Designing a helical minibinder for a metal-sulfur cluster assembly factor

A binder for this site faces a mixed chemical problem. The target, a metal-sulfur cluster assembly factor from a Dehalococcoidia bacterium, presents loops rich in aromatic rings and prolines beside helices that mix greasy and acidic side chains. Covering nonpolar surface is favorable, but stripping water from polar groups costs energy unless they find new partners. All the structures and outcomes here are computed, and none is measured.

Target sequence: MEEITKEELVEVIRAQLQDVYDPEFGFNIIELGLVYDIQVNDGVAEITMTFTTPFCPYGPALIEQTRLKVLEIPEITDVKVNITFDPPWDPRVHASEDVKLLLGMTGITSLLAGGGEDLD

Starting binder, 73 residues: SEAERAMRIYRRTSRFRERAIAEALAIHRRAAKTSPEMRVQLPMLRAAIPMIRAMWRRVRRRLEEMLRAERRQ

This is the structural model for those sequences.
Amino acid sequence: MEEITKEELVEVIRAQLQDVYDPEFGFNIIELGLVYDIQVNDGVAEITMTFTTPFCPYGPALIEQTRLKVLEIPEITDVKVNITFDPPWDPRVHASEDVKLLLGMTGITSLLAGGGEDLD
Amino acid sequence: SEAERAMRIYRRTSRFRERAIAEALAIHRRAAKTSPEMRVQLPMLRAAIPMIRAMWRRVRRRLEEMLRAERRQ
């Protein structure tokens, strides 16, 4: 059994979350930039994340999948998932280059970030 | 090209999206057994699926048009 630092454990958590996929986009929540913060203390992980919209119908499933994935880590005994919309999700700021490429080429990025101001 | 890269990304994510939809429905169906809020939400989740798929069909068509345009040049 190797001792793991807090910083290493955070990175293990981040890697696990790459297996949690958003049903609307098919990207994982790390690529989308939905995970704002990861803290771990005394085996308790606290994940601060958001959704692509404030009224995401798949929100409860994303929370549960996040919790279950992080609980797979032996060092983790409990998971708290905090949902926030401050700041609001903005794929132009938060998302990976692959997400920006696909969404930017289709105009989806502008619609999601600014509401319905732009037309495709 | 960027259009070729975007098409590869689209194809990869399409399979993960379908699996994520199925898993999200499974989670909500289980929760709906004991939660009235989740039970009421289930029709909305199901109704969202064709809308999600239609959006991504439009994305695929646009990528295909971009690839065809690149071949002409």

The binder meets the site with two helices. Each design mutates the baseline, the best binder so far, and is compared with it.

1. Q: Is the Ile49→Tyr variant predicted to bind the target more strongly? A: No, it appears to bind more weakly. Ile49, on the binder's second helix, only grazes target Tyr58, and tyrosine does no more. The larger ring finds no new partner, though the contacts do not really explain the decline. The starting binder remains the baseline.

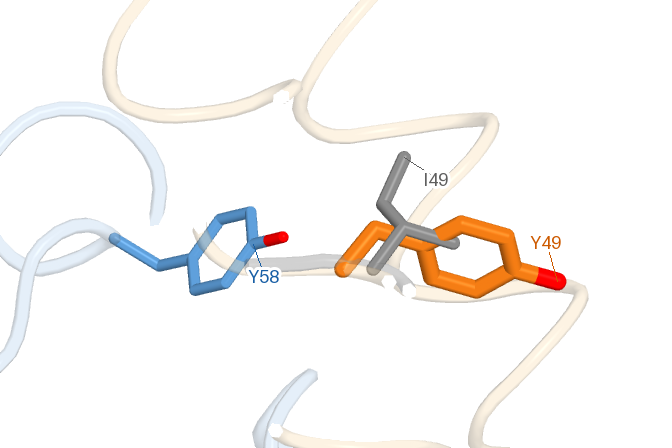
Ile49→Tyr beside target Tyr58, with the old side chain gray, the new one orange and target residues blue, as in every close-up. Here and below, any dashes link polar atoms that lie close in one sampled model; the text follows the consensus of the predictions, so the two can differ.

2. Q: Do Arg5→Leu and Ala24→Arg make the binder stick better to the target? A: No, they make predicted binding far worse. On the baseline's first helix, Arg5 rests against target Leu101 and Ala24 against target Tyr58. The mutant cannot be placed reliably, so there are no new contacts to read. A long, charged arginine may not fit where alanine sits, but the mutations are not tested separately. Both are dropped.

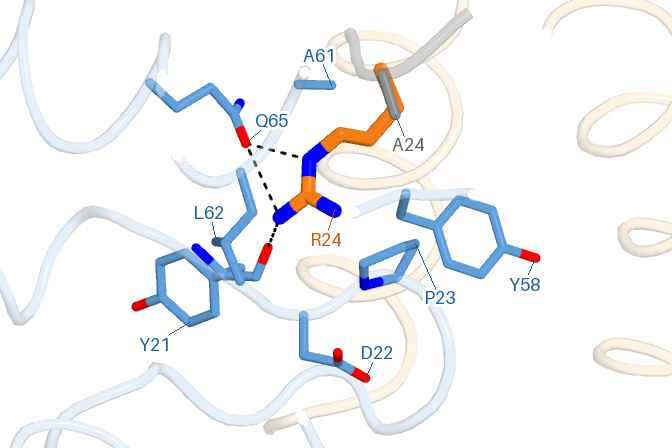
Ala24→Arg among target Tyr21, Pro23, Tyr58, Ala61 and Gln65.

3. Q: What is the verdict on His28→Leu with Arg62→His: a help, a hindrance, or neither? A: A help to predicted binding. On the first helix, His28 contacts target Pro60, whereas leucine settles against target Ala61, a plausible nonpolar match. On the second, Arg62 hydrogen bonds to the backbone of target Thr106, whereas histidine merely brushes target Met105. Binder Leu45 also loses its backbone hydrogen bond to target Tyr58. The pair succeeds despite these losses, though neither mutation can claim the credit alone. This design becomes the baseline.

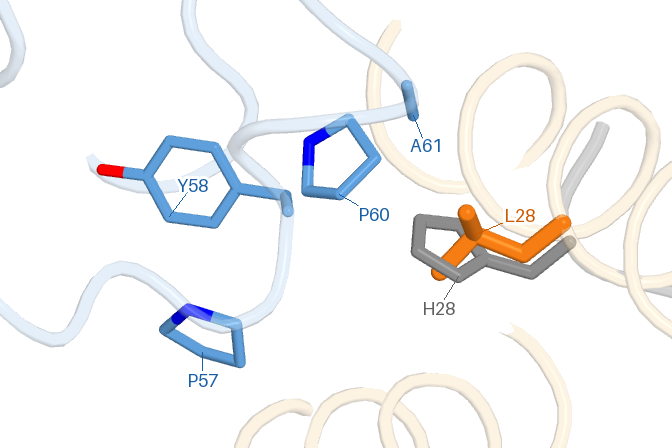
His28→Leu near target Pro57, Tyr58, Pro60 and Ala61.

4. Q: Does the Gln41→Tyr variant bind more tightly than the baseline? A: Yes, it is predicted to bind more tightly. Gln41, on the second helix, touches target Pro60, while tyrosine covers both Pro60 and Pro57. Aromatic faces pair well with proline rings, which probably explains the gain from this single mutation. Tyr41 joins the baseline.

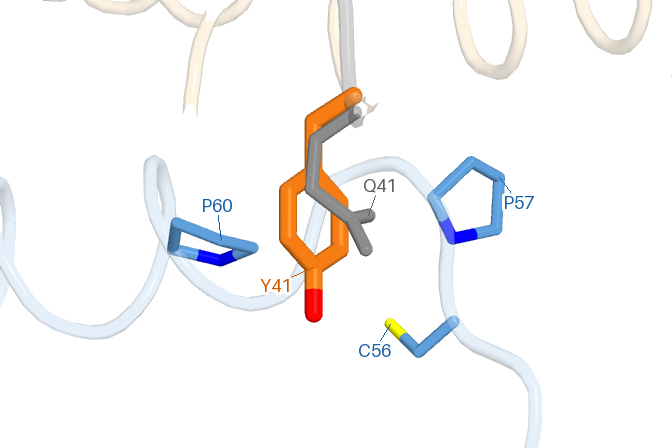
Gln41→Tyr beside target Cys56, Pro57 and Pro60.

5. Q: Consider Ile9→Arg with Glu23→Asp. Do they raise, lower, or preserve binding? A: They lower predicted binding sharply. Ile9, on the first helix, nestles against target Phe27, Asp98 and Leu102. Arginine loses Phe27 and hardly reaches the others, forming no salt bridge despite the nearby acid. Further along, the shorter Asp23 retains little of glutamate's contact with target Gln65, and binder Arg5 loses its salt bridge to target Asp98. Placing a charge in a largely greasy spot is a likely cause, although both mutations may contribute. Neither is kept.

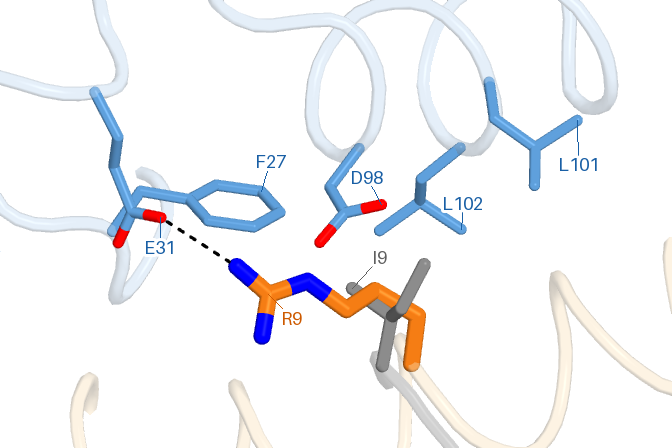
Ile9→Arg among target Phe27, Glu31, Asp98, Leu101 and Leu102.

6. Q: What do Arg5→Met and Glu23→Lys do to affinity? A: They leave predicted affinity about the same. Methionine keeps arginine's contact with target Leu101 but gives up the salt bridge to Asp98. Lysine lies against target Gln65 as glutamate does, despite the opposite charge. Unless the effects cancel, neither original charge seems essential, which points more suspicion at Ile9→Arg in design 5. The baseline stands.

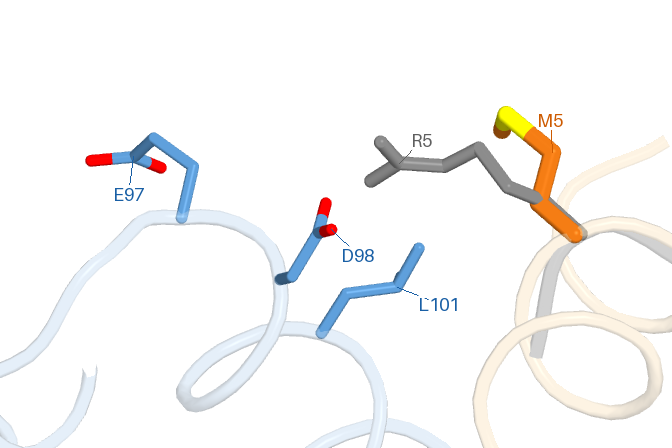
Arg5→Met near target Glu97, Asp98 and Leu101.

7. Q: Is the Glu2→Asp variant predicted to bind more strongly? A: No, it appears comparable. At the start of the first helix, either acid touches target Leu101. Shortening the side chain preserves both charge and contact, and the baseline keeps Glu2.

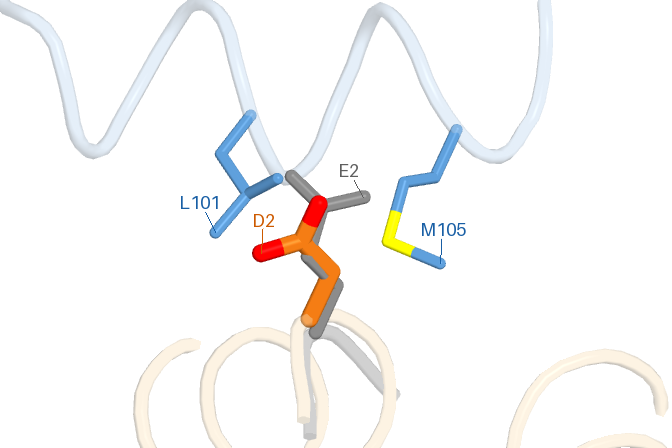
Glu2→Asp near target Leu101 and Met105.

8. Q: Do Thr13→Phe and Leu28→Val make the binder stick better? A: No, predicted binding becomes far worse. Thr13, on the first helix, sits against target Gly26 and Phe27, and phenylalanine adds target Phe25. Valine still meets target Ala61, as leucine does. However, binder Arg17 loses contact with target Pro23. The bulky ring may crowd the loop, or valine may cover Ala61 less well and favor the helix less. The contacts do not settle which, and both mutations are discarded.

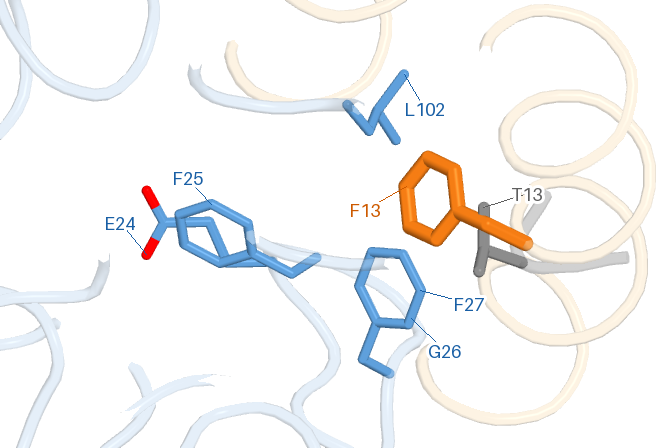
Thr13→Phe against target Glu24 through Phe27, with Leu102 nearby.

9. Q: Is Glu2→Gln a help, a hindrance, or neither? A: Neither, really, for predicted binding. Glutamine keeps the contact with target Leu101 and also reaches Met105. Removing the charge makes little difference, suggesting that this end of the helix is permissive. The baseline is unchanged.

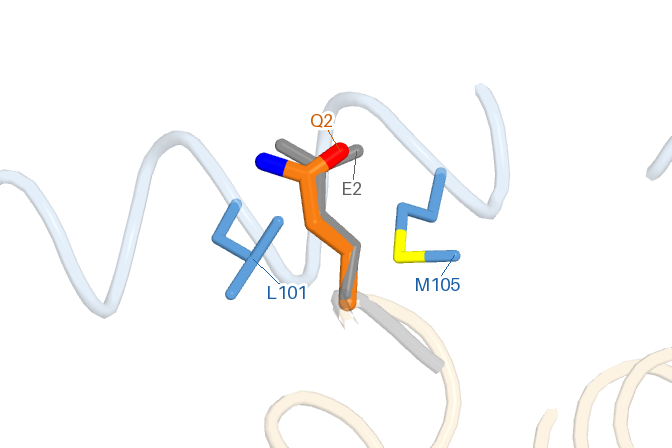
Glu2→Gln beside target Leu101 and Met105.

10. Q: Does the variant with Arg5→Tyr and Thr13→Val bind more tightly than the baseline? A: No, predicted binding is essentially unchanged. Tyrosine replaces the salt bridge to target Asp98 with a hydrogen bond and still covers Leu101. Valine, close to threonine in shape, keeps target Gly26 and Phe27, so size may matter more here than the hydroxyl. Binder Arg17 again loses target Pro23, so that loss alone is unlikely to explain design 8. Neither mutation is adopted.

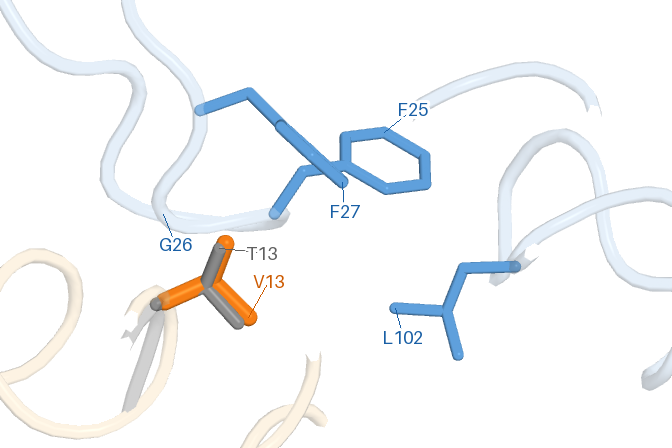
Thr13→Val near target Phe25, Gly26, Phe27 and Leu102.

11. Q: Consider Arg17→His. Does it raise, lower, or preserve binding? A: It lowers predicted binding greatly. Arg17, on the first helix, stretches along the target loop from Pro23 through Gly26. Histidine hydrogen bonds to the backbone of Pro23 and Glu24 but no longer packs against Glu24 or Phe25. Binder Thr13 gains hydrogen bonds to the same loop, while binder Ala20 loses target Pro23. Arginine's long reach, and perhaps its charge near Glu24, seems worth more than the added bonds. Arg17 stays.

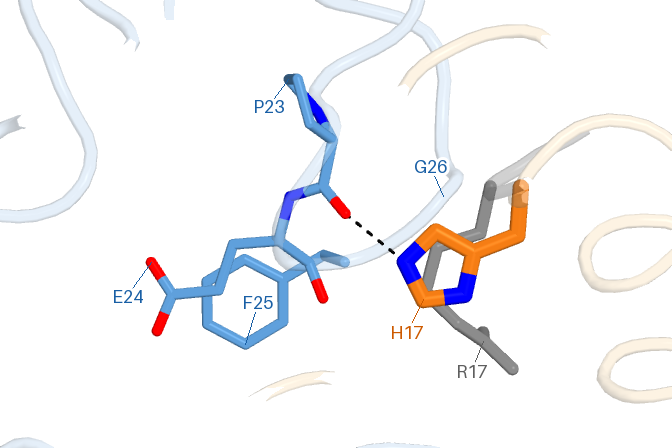
Arg17→His along target Pro23, Glu24, Phe25 and Gly26.

12. Q: What do Ile9→Tyr and Phe16→Leu do to affinity? A: They lower predicted affinity by a wide margin. Tyr9 hydrogen bonds to target Asp98 but abandons isoleucine's contacts with Phe27 and Leu102. Binder Arg5 and Arg12 both lose their salt bridges to Asp98. Two helical turns along, Leu16 keeps phenylalanine's contact with target Tyr21. As in design 5, losing isoleucine's nonpolar fit is the likelier cause, though it is not isolated. The pair is dropped.

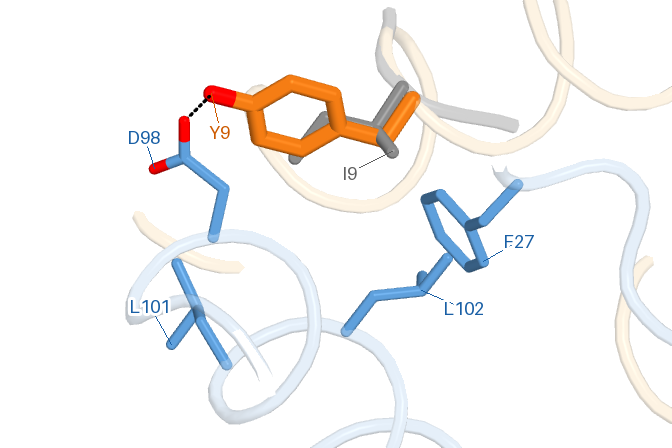
Ile9→Tyr among target Phe27, Asp98, Leu101 and Leu102.

13. Q: Is the variant with Phe16→Lys and Leu45→Phe predicted to bind more strongly? A: Yes, it appears to bind more strongly. Lys16 retains target Tyr21 and adds Gly26, so an aromatic ring is not required there. On the second helix, Leu45 contacts target Tyr58, while phenylalanine also reaches Pro23 and Pro57, bridging two target loops. This recalls the pairing of ring and proline in design 4, although either mutation could supply the gain. Both enter the baseline.

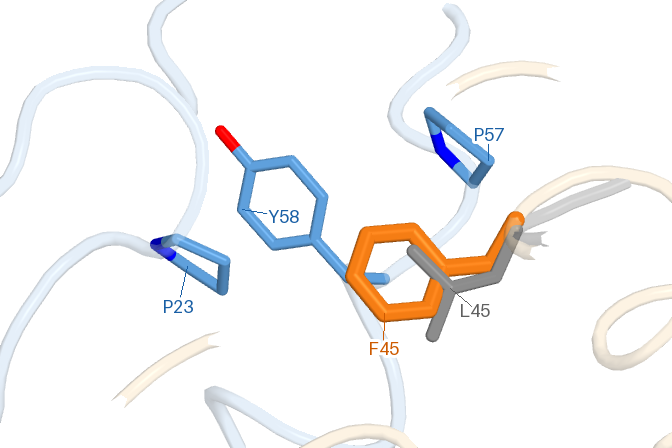
Leu45→Phe among target Pro23, Pro57 and Tyr58.

14. Q: Do Ala6→Val and Ala20→Ile make the binder stick better? A: No, they make predicted binding worse. Both enlarge small residues on the first helix. Val6 adds target Leu102 to Leu101 and Met105, and Ile20 adds target Gly26 to Tyr21 and Pro23. Yet binder Lys16 and Arg17 both lose Gly26, and Arg17 also loses target Glu24. The added bulk may displace useful neighbors, and these branched side chains suit a helix less than alanine does. Both alanines stay.

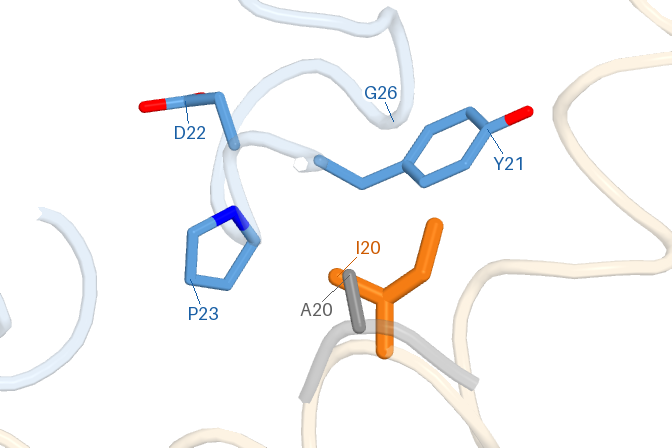
Ala20→Ile near target Tyr21, Asp22, Pro23 and Gly26.

15. Q: Is Ile21→Gln a help, a hindrance, or neither? A: Neither, in the prediction. Ile21, on the first helix, leans on target Pro23. Glutamine keeps that contact and adds a hydrogen bond to the proline's backbone. The bond may only repay the cost of taking a polar group out of water. The baseline keeps Ile21.

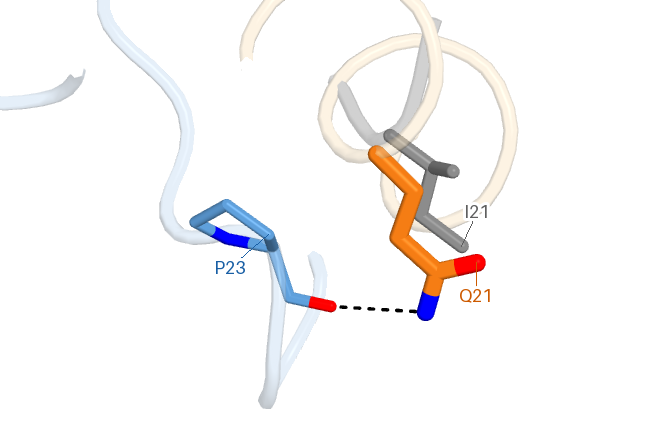
Ile21→Gln beside target Pro23.

16. Q: Does the variant with Ile21→Gln and Met55→Arg bind more tightly than the baseline? A: No, predicted binding is essentially unchanged. Gln21 repeats its hydrogen bond to target Pro23. On the second helix, Met55 touches target Leu119, whereas arginine lies against target Ile108 and Leu111 and forms a salt bridge with Glu24. Since Gln21 alone is neutral, this exchange of partners seems roughly even too. Neither mutation is carried forward.

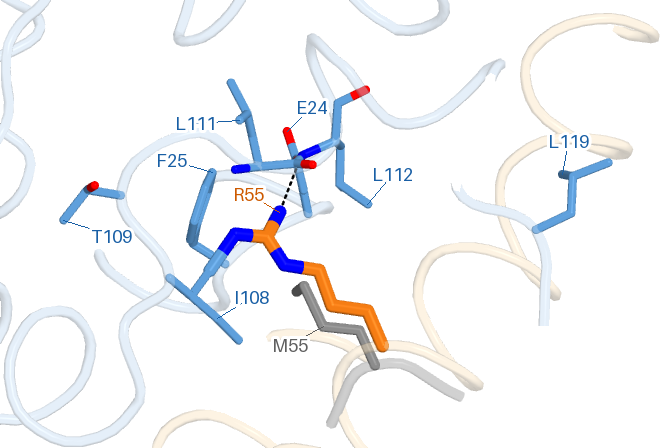
Met55→Arg near target Glu24, Ile108, Leu111 and Leu119.

17. Q: Consider Arg5→Tyr with Arg58→Ala. Do they raise, lower, or preserve binding? A: They preserve predicted binding. Tyr5 again swaps the salt bridge to target Asp98 for a hydrogen bond while keeping Leu101. Binder position 58, on the second helix, makes no lasting target contact as either arginine or alanine, so it probably has little to lose. The baseline stands.

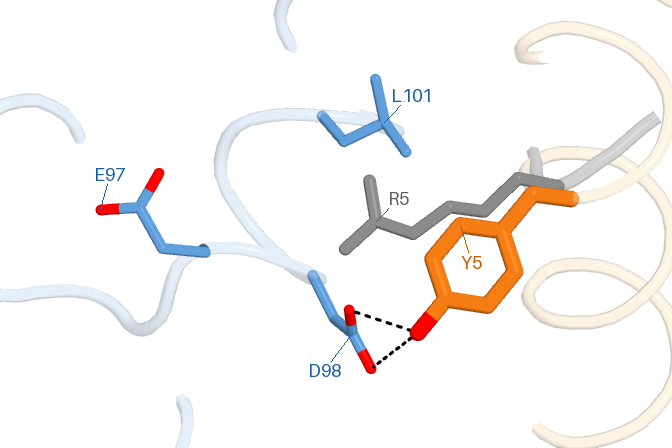
Arg5→Tyr near target Glu97, Asp98 and Leu101.

18. Q: What does Glu2→Asp do to affinity on the present baseline? A: It leaves predicted affinity about the same. Aspartate keeps target Leu101 and this time also touches Met105. As with glutamine in design 9, that extra contact brings no evident benefit, and Glu2 stays.

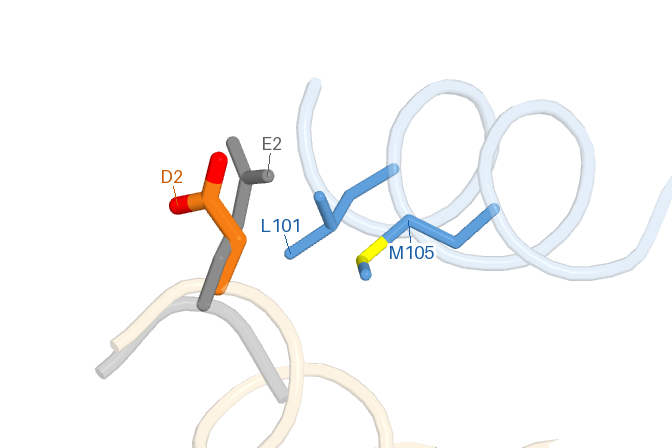
Glu2→Asp beside target Leu101 and Met105.

The best binder overall is design 13, which carries Phe16→Lys, His28→Leu, Gln41→Tyr, Leu45→Phe and Arg62→His. It is predicted to bind far better than the starting binder, with a confidently modelled interface.

Final binder: SEAERAMRIYRRTSRKRERAIAEALAILRRAAKTSPEMRVYLPMFRAAIPMIRAMWRRVRRHLEEMLRAERRQ

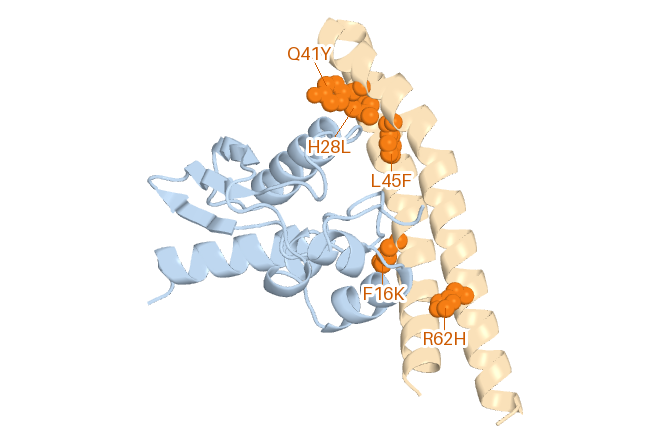
The final complex, with the target pale blue, the binder pale orange and side chains that differ from the start as orange spheres.

The predictions favor aromatic side chains over the target's prolines. Binder Tyr41 on Pro57 and Pro60 is the clearest case. Phe45 between Pro23, Pro57 and Tyr58 fits the same theme, and Leu28 supplies a nonpolar contact with target Ala61, though each of these arrives with a second mutation.

Along the target loop from Tyr21 to Phe27, the predictions favor a long arginine at binder position 17 and, less certainly, compact residues at 13 and 20. Binder Ile9 appears well matched to target Phe27 and Leu102. Binder Arg12, with salt bridges to target Glu31 and Asp98, and Trp56, hydrogen bonded to the backbone of target Glu24, also sit in the interface but are never mutated. Binder positions 2, 5, 21, 55 and 58 look more forgiving.

The predictions disfavor histidine at binder position 17 and tyrosine at 49. Judging from paired mutations, they also caution against large polar side chains at 9 and added bulk at 6, 13, 20 or 24. A new hydrogen bond or salt bridge does not by itself promise better predicted binding here, especially when it costs an existing close fit.